# Shaping a nanobody against a RelE/ParE toxin

The surface this nanobody covered was mostly helical, with a strand along one side and a hydrophobic patch bordered by polar and acidic residues. It belongs to a RelE/ParE family toxin from a type II toxin-antitoxin system of Photobacterium leiognathi. All structures and binding outcomes here were computed, and none was checked by experiment.

Target sequence: MSNTVFYTKTFNNTVDERINHLSQWNDKNSVIDKILTLIGKFEDNVTANPTMYAISPELLDIGHSGVRVFKHDGFKVLYKYDDVDNTIHALLLISDKQDLVKSLIEHCLIYR

Starting nanobody: EVQLVESGGGLVQAGGSLRLSCVASGIISSKSPLAWYRQPPGNERDWVATIYGGFILYADSVKGRFTVSRDNAKNTLYLQMNSLEPEDTATYYCWDRKNKIWGQGTLVTVSS

Predicted complex (target, then binder):
Amino acid sequence: MSNTVFYTKTFNNTVDERINHLSQWNDKNSVIDKILTLIGKFEDNVTANPTMYAISPELLDIGHSGVRVFKHDGFKVLYKYDDVDNTIHALLLISDKQDLVKSLIEHCLIYR
Amino acid sequence: EVQLVESGGGLVQAGGSLRLSCVASGIISSKSPLAWYRQPPGNERDWVATIYGGFILYADSVKGRFTVSRDNAKNTLYLQMNSLEPEDTATYYCWDRKNKIWGQGTLVTVSS
Repeated sequence: MSNTVFYTKTFNNTVDERINHLSQWNDKNSVIDKILTLIGKFEDNVTANPTMYAISPELLDIGHSGVRVFKHDGFKVLYKYDDVDNTIHALLLISDKQDLVKSLIEHCLIYR
Repeated sequence: EVQLVESGGGLVQAGGSLRLSCVASGIISSKSPLAWYRQPPGNERDWVATIYGGFILYADSVKGRFTVSRDNAKNTLYLQMNSLEPEDTATYYCWDRKNKIWGQGTLVTVSS
């Protein structure tokens, strides 16, 4: 009865993008450390309580039901929870300054 | 106390393959972040790959050639290295981020 987290290819691409972007002005190892801490917090929290974070009403309005948003340390992780097989799919990592709807639209075609 | 012991290093020709192992002793959670780093001769230690729960991330320089995996039953972290090139020559270290413990390192030398 444990929840399993899967990371999509699109999620990995957004992590790579964020690391590359931040590493232009910061020590790369420090950036990786920050991102891994964020992902660790995400995984710990959502495996303990997958529905702890609210479904985004903004994304529901454009036809993306069931997308939940984890927020930590200036970043957001978009994810879905499937309660039939107790799986969690991490979809995107974005900064707080990025538009949720715009980011999902831009990556939805790649995400699938 | 927790200890990390790397093995599997050696001399290999360019284009070859090598599999590194990192065996952990002591108390290590199956969800603890584990990583591979490498230190080329005369250079700083560089991040190679991370596995944290279900999350796996690779440095751009090794993506597609290296595969990290974890056997929780054997408390072992693996690094499968394919299509090796001389620039992959380095001492490879296993890193337990939660306990802040490094292994002793295993030397990989890739000859041209």

Residues are numbered sequentially along each chain, without an antibody numbering scheme. At the start, the binder's CDR2 lay across the hydrophobic patch, CDR3 reached the target's Asp33 and Thr37, and framework Trp47 rested against the target's Ile32. Each trial made one or more replacements in the best design so far.

Trial 1. Once Arg97→Lys in CDR3 was considered, binding was expected to increase over the starting design. Arginine had formed a salt bridge with the target's Asp33 and hydrogen bonds to that residue's backbone and to Thr37. Lysine gave up the backbone bond, kept the other two, and settled against Leu36 and Thr37. Its slimmer tip may have suited this spot, where charge adjoins hydrophobic surface. Lys97 was carried forward.

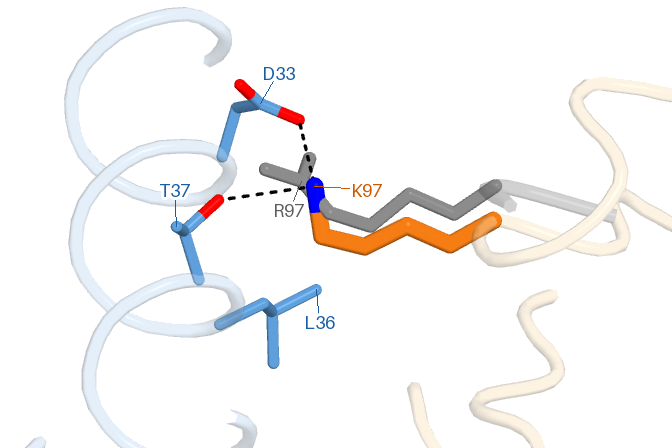
Arg97→Lys beside Asp33, Leu36 and Thr37, with the old side chain gray, the new one orange and target residues blue. Only one of the repeated predictions is pictured each time, with dashes for its possible hydrogen bonds; some don't hold up in repeat predictions, and the text doesn't count them.

Trial 2. Predicted binding with Phe55→Ala in CDR2 worsened sharply. The phenyl ring had nestled among the target's Tyr7, Phe11, Asn12, Val15, Leu36 and Ile39, and the variant could not be placed reliably. A methyl group probably left too much of this largely hydrophobic pocket empty.

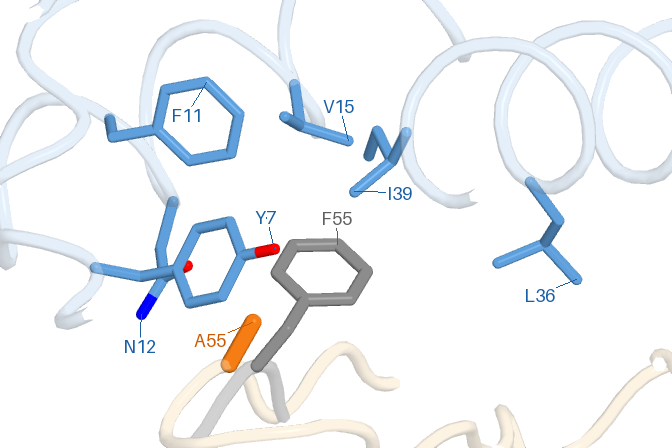
Phe55→Ala among the target's Tyr7, Phe11, Asn12, Val15, Leu36 and Ile39.

Trial 3. Carrying Tyr52→Gly and Ile56→Leu in CDR2, the binder formed a weaker predicted interaction than the best design so far. Tyr52 had covered the target's Ile39 and Gly40, while Ile56 had made a backbone hydrogen bond to Asn12. Glycine removes a side chain and loosens a loop, but with no dependable model of the complex, neither replacement could be singled out.

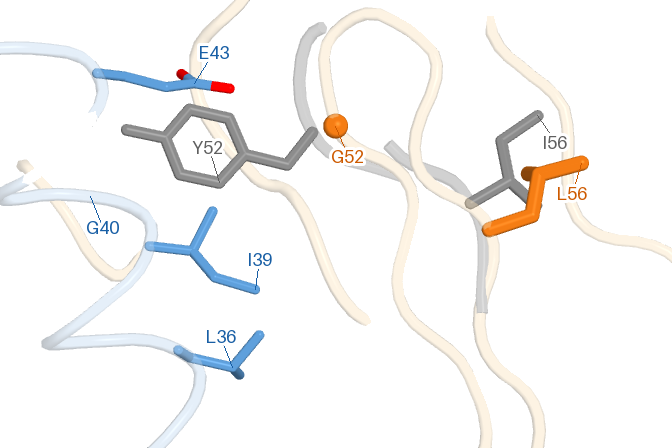
Tyr52→Gly and Ile56→Leu, shown with the target's Leu36, Ile39, Gly40 and Glu43.

Trial 4. With Leu57→Pro and Tyr58→Arg in CDR2, binding was expected to fall steeply. Leu57 had leaned on the target's Val15, and Tyr58 had only grazed Asp16. Arginine might seem a natural partner for that acid, but no convincing binding arrangement emerged. Proline may have distorted the neighboring backbone, though it was not tested alone.

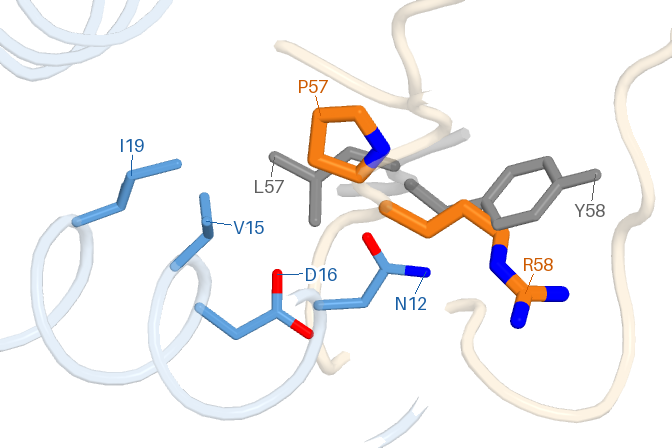
Leu57→Pro and Tyr58→Arg near the target's Asn12, Val15, Asp16 and Ile19.

Trial 5. Modelled binding with Tyr52→Arg, Ile56→Leu and Leu57→Met worsened. Arg52 gained a salt bridge to the target's Asp44 but left Ile39, and Met57 traded Val15 for Ile19 and Leu36. The backbone bond from position 56 to Asn12 disappeared, as did the contact between the binder's Lys97 and Leu36. The new charge pair apparently could not offset those shifts.

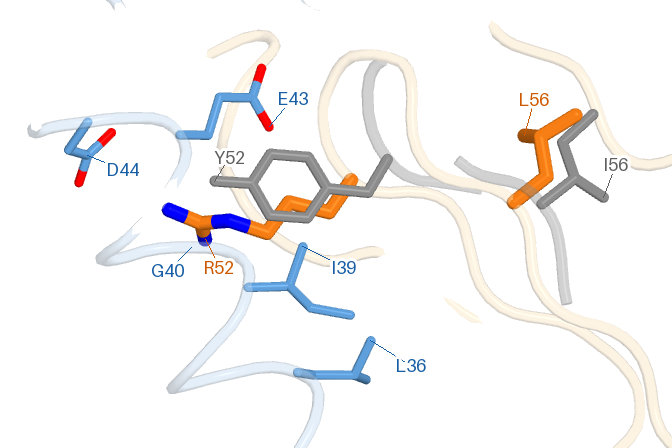
Tyr52→Arg and Ile56→Leu with the target's Leu36, Ile39, Gly40, Glu43 and Asp44.

Trial 6. Carrying Leu57→His, the binder roughly matched the predicted binding of the best design so far. Histidine stayed against the target's Val15 and added hydrogen bonds to Asn12 and Asp16, while the binder's Tyr52 gained one to the backbone of Gly40. Such bonds replace bonds to water, which may explain the lack of net benefit. Leu57 stayed.

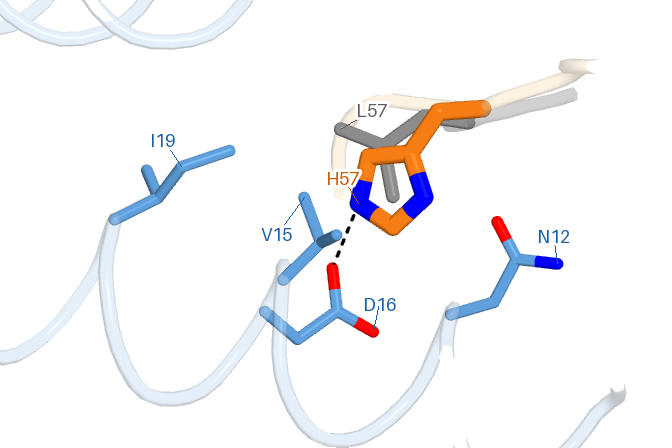
Leu57→His beside the target's Asn12, Val15, Asp16 and Ile19.

Trial 7. Once Lys31→His in CDR1 and Phe55→Val were included, expected binding dropped far below the best design so far. Lys31 had merely brushed the target's Glu43 and Thr47, whereas Phe55 had filled the pocket. The variant's position on the target was uncertain. Given the alanine result, the short valine was the likelier cause.

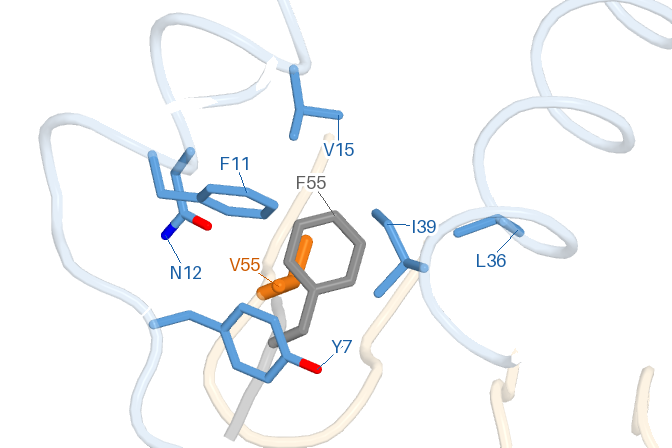
Phe55→Val with the target's Tyr7, Phe11, Asn12, Val15, Leu36 and Ile39.

Trial 8. Predicted binding with Gly54→Leu in CDR2, Phe55→Ile and Lys97→Arg worsened greatly, and no trustworthy complex resulted. Gly54 had lightly touched the target's Tyr7. Returning to Arg97 undid the earlier gain, and isoleucine, which branches close to the backbone, may have fitted the pocket poorly. The separate effects remained unknown.

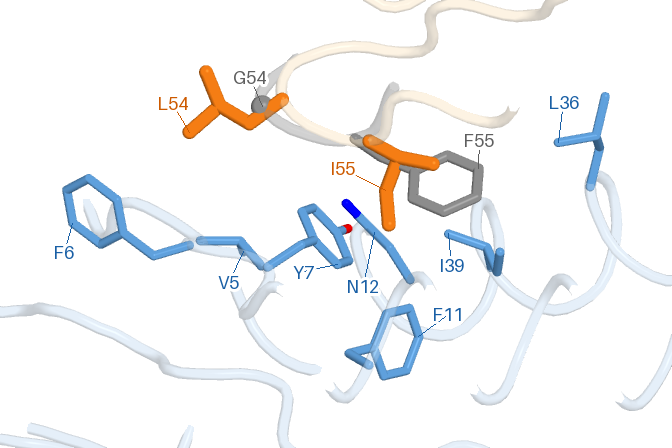
Phe55→Ile and Gly54→Leu with the target's Val5, Phe6, Tyr7, Phe11, Asn12, Leu36 and Ile39.

Trial 9. Carrying Tyr52→Leu, Gly54→Ile and Lys97→Ser, the binder was predicted to hold the target more weakly. Serine is short and neutral, so it could not reproduce lysine's salt bridge to the target's Asp33. The docking was too uncertain to show what the two CDR2 replacements did near Ile39 and Tyr7.

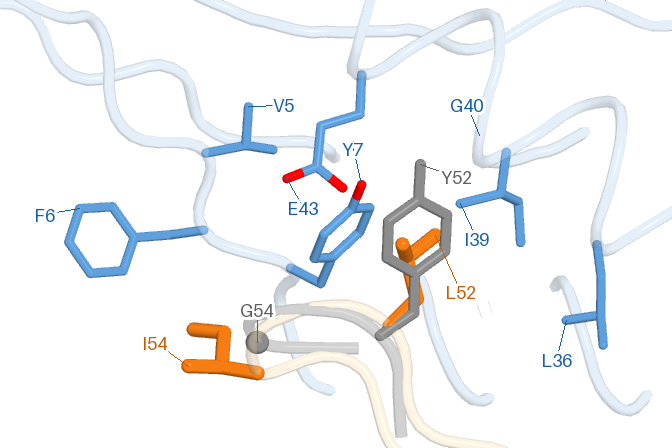
Tyr52→Leu and Gly54→Ile with the target's Val5, Phe6, Tyr7, Leu36, Ile39, Gly40 and Glu43.

Trial 10. With Ile56→Leu, Leu57→Phe and Lys97→Gln in place, binding was expected to decrease. Phe57 extended its reach from the target's Val15 to Leu36 and Ile39, but position 56 lost its bond to Asn12. Gln97 hydrogen-bonded to Asp33, giving up the salt bridge and the contacts with Leu36 and Thr37. Those losses plausibly outweighed the added hydrophobic coverage.

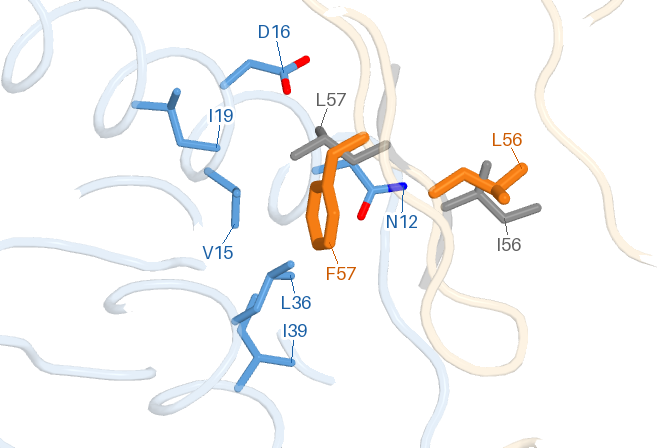
Leu57→Phe and Ile56→Leu with the target's Asn12, Val15, Asp16, Ile19, Leu36 and Ile39.

Trial 11. Computed binding with Leu57→Lys worsened severely, leaving no credible placement. Although the target's Asp16 lay nearby, leucine's actual partner had been Val15. Since the mostly neutral histidine was tolerated, the likely problem was a full charge partly buried against hydrophobic surface.

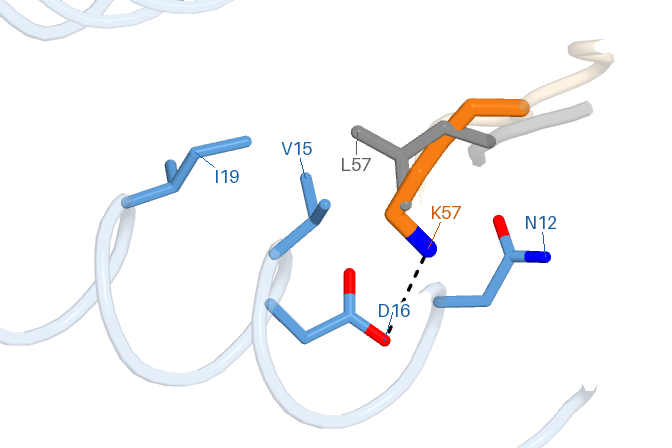
Leu57→Lys near the target's Asn12, Val15, Asp16 and Ile19.

Trial 12. Carrying Phe55→His, the binder made a weaker predicted interaction, and its orientation was unresolved. Histidine kept a flat ring and cost less than alanine had, but its polar nitrogens were probably a poor match for the target's Phe11, Leu36 and Ile39.

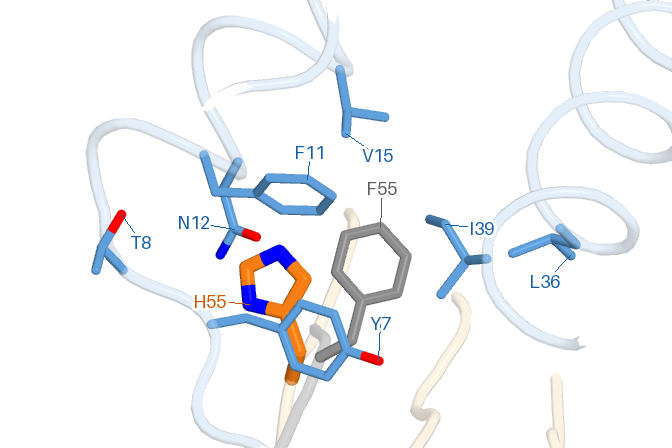
Phe55→His laid onto the earlier design's pose, with the target's Tyr7, Thr8, Phe11, Asn12, Val15, Leu36 and Ile39.

Trial 13. Once Tyr52→Trp was considered, binding was expected to decline. Tryptophan retained tyrosine's contacts with the target's Ile39 and Gly40 and also reached Leu36. The contacts did not explain the decline, though the larger ring may have been awkward to accommodate.

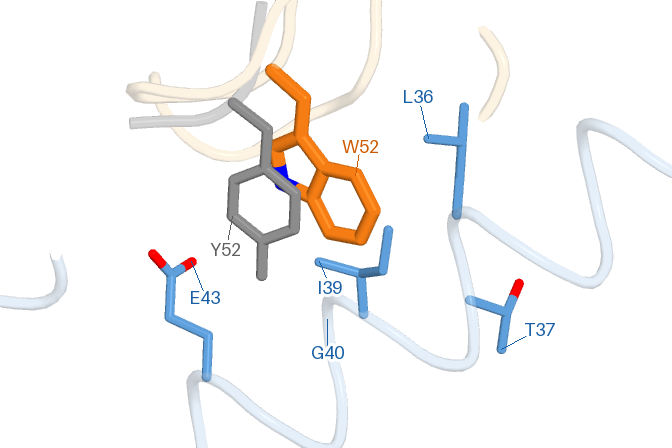
Tyr52→Trp against the target's Leu36, Thr37, Ile39, Gly40 and Glu43.

Trial 14. Predicted binding with Thr50→Ala and Gly54→Arg in CDR2 improved greatly. Alanine remained against the target's Leu36, which the binder's Pro33 in CDR1 now touched too. Where glycine had skimmed Tyr7, arginine lay against Phe6 on the strand. A smaller residue 50 may have allowed closer seating while arginine widened the interface, but their shares could not be separated. Both were carried forward.

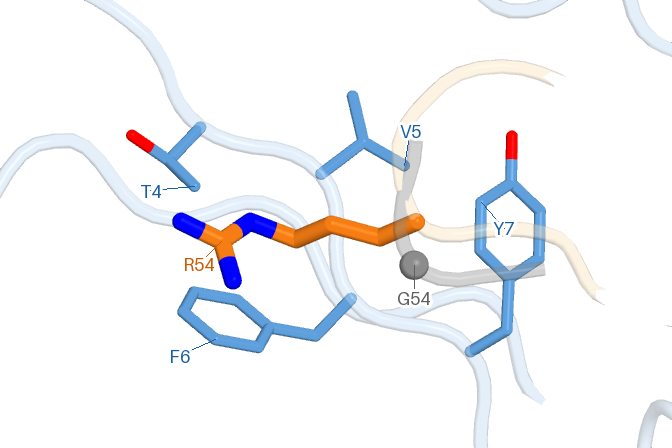
Gly54→Arg beside the target's Thr4, Val5, Phe6 and Tyr7.

Trial 15. Carrying Phe55→Leu, the binder was predicted to interact more weakly than the new best design so far. Leucine kept the target's Tyr7, Phe11 and Ile39 but lost Val15 and Leu36, suggesting a less completely filled pocket. A new contact between the binder's Trp47 and the target's Lys28 evidently did not compensate.

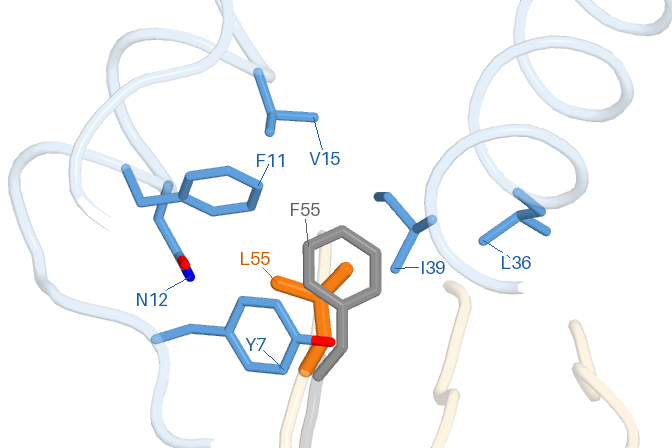
Phe55→Leu among the target's Tyr7, Phe11, Asn12, Val15, Leu36 and Ile39.

Trial 16. With Ser30→Lys in CDR1, Tyr52→Val and Phe55→Leu together, binding was expected to increase. Position 30 had no lasting target contact before or after. Val52 kept the target's Ile39 while releasing Gly40 and Glu43, and Leu55 touched Tyr7, Phe11, Asn12 and Ile39. Elsewhere, the binder's Lys98 gained a salt bridge to Asp44, its Trp47 met Lys28, and its Tyr37 left Asn29. Leu55 alone had been unfavorable, so the gain seemed to depend on its companions, perhaps through a slight reseating. All three were carried forward.

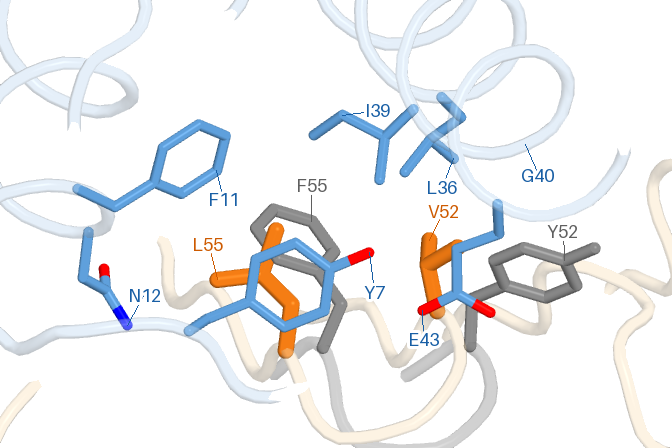
Phe55→Leu and Tyr52→Val with the target's Tyr7, Phe11, Asn12, Leu36, Ile39, Gly40 and Glu43.

Trial 17. Modelled binding with Gly53→Lys in CDR2 and Leu55→Tyr worsened sharply. Lys53 formed a salt bridge to the target's Asp44, and Tyr55 kept leucine's contacts while hydrogen-bonding to Asn12. However, the binder's framework residues Arg45 and Trp47 lost their backbone bonds to Asn29, Trp47 left Lys28, and the binder's Asp60 approached the like-charged Asp16. The local gains may have tilted the binder away from its framework contacts.

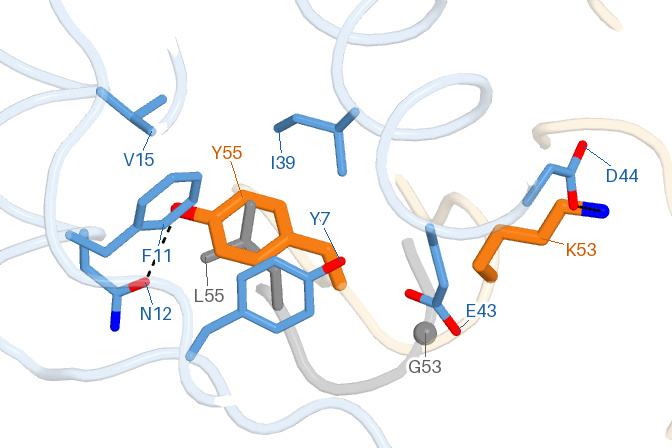
Leu55→Tyr and Gly53→Lys with the target's Tyr7, Phe11, Asn12, Val15, Ile39, Glu43 and Asp44.

Trial 18. Carrying Val52→Lys, Leu57→Ile and Lys97→Asp, the binder formed a far weaker predicted interaction. Lys52 exchanged the target's Ile39 for a salt bridge to Glu43, and Ile57 stayed on Val15. Asp97 put a negative charge beside Asp33, a likely source of repulsion even though the binder's Lys100 now paired with that acid. The binder also lost the Trp47 backbone bond to Asn29 and the contacts of Leu55 and Ile56 with Asn12.

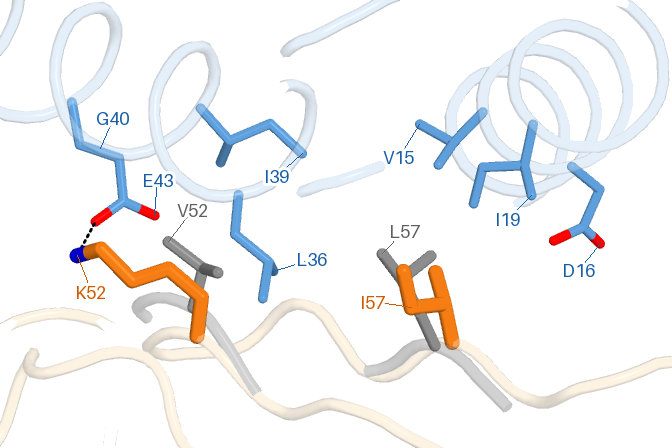
Val52→Lys and Leu57→Ile with the target's Val15, Asp16, Ile19, Leu36, Ile39, Gly40 and Glu43.

The best design overall came from trial 16 and carried Ser30→Lys, Thr50→Ala, Tyr52→Val, Gly54→Arg, Phe55→Leu and Arg97→Lys. It was predicted to bind far better than the starting nanobody, with a confidently modelled interface.

Final nanobody: EVQLVESGGGLVQAGGSLRLSCVASGIISKKSPLAWYRQPPGNERDWVAAIVGRLILYADSVKGRFTVSRDNAKNTLYLQMNSLEPEDTATYYCWDKKNKIWGQGTLVTVSS

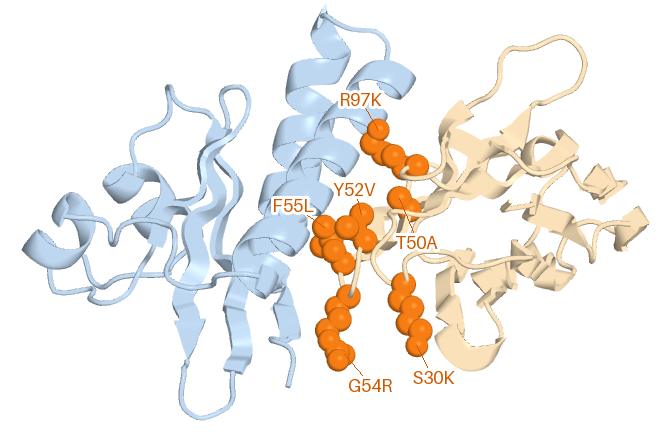
The final complex, with the target pale blue, the binder pale orange and side chains that differ from the start as orange spheres.

The predictions favor a hydrophobic center supplied by CDR2. Binder position 55 needs a substantial nonpolar side chain facing the target's Tyr7, Phe11 and Ile39: phenylalanine, or leucine when accompanied by Val52 and Lys30. Position 57 suits leucine or histidine against Val15. Small residues at 50 and 52 covered Leu36 and Ile39 in the best combination, while Arg54 reached Thr4 and Phe6 on the strand.

Around that center, the predictions favor lysine at binder position 97, pairing with the target's Asp33 and touching Leu36 and Thr37. The final model also linked the binder's Lys63 to Asp16, Lys98 to Asp44 and Lys31 to Thr47, with backbone bonds from Ile56 to Asn12 and from Arg45 and Trp47 to Asn29.

They argue against alanine or histidine at 55, lysine at 57 and tryptophan at 52 and, less directly, against an acid at 97 or leucine at 56. Designs that gained salt bridges from position 52 or 53 while losing established contacts were all predicted to bind worse.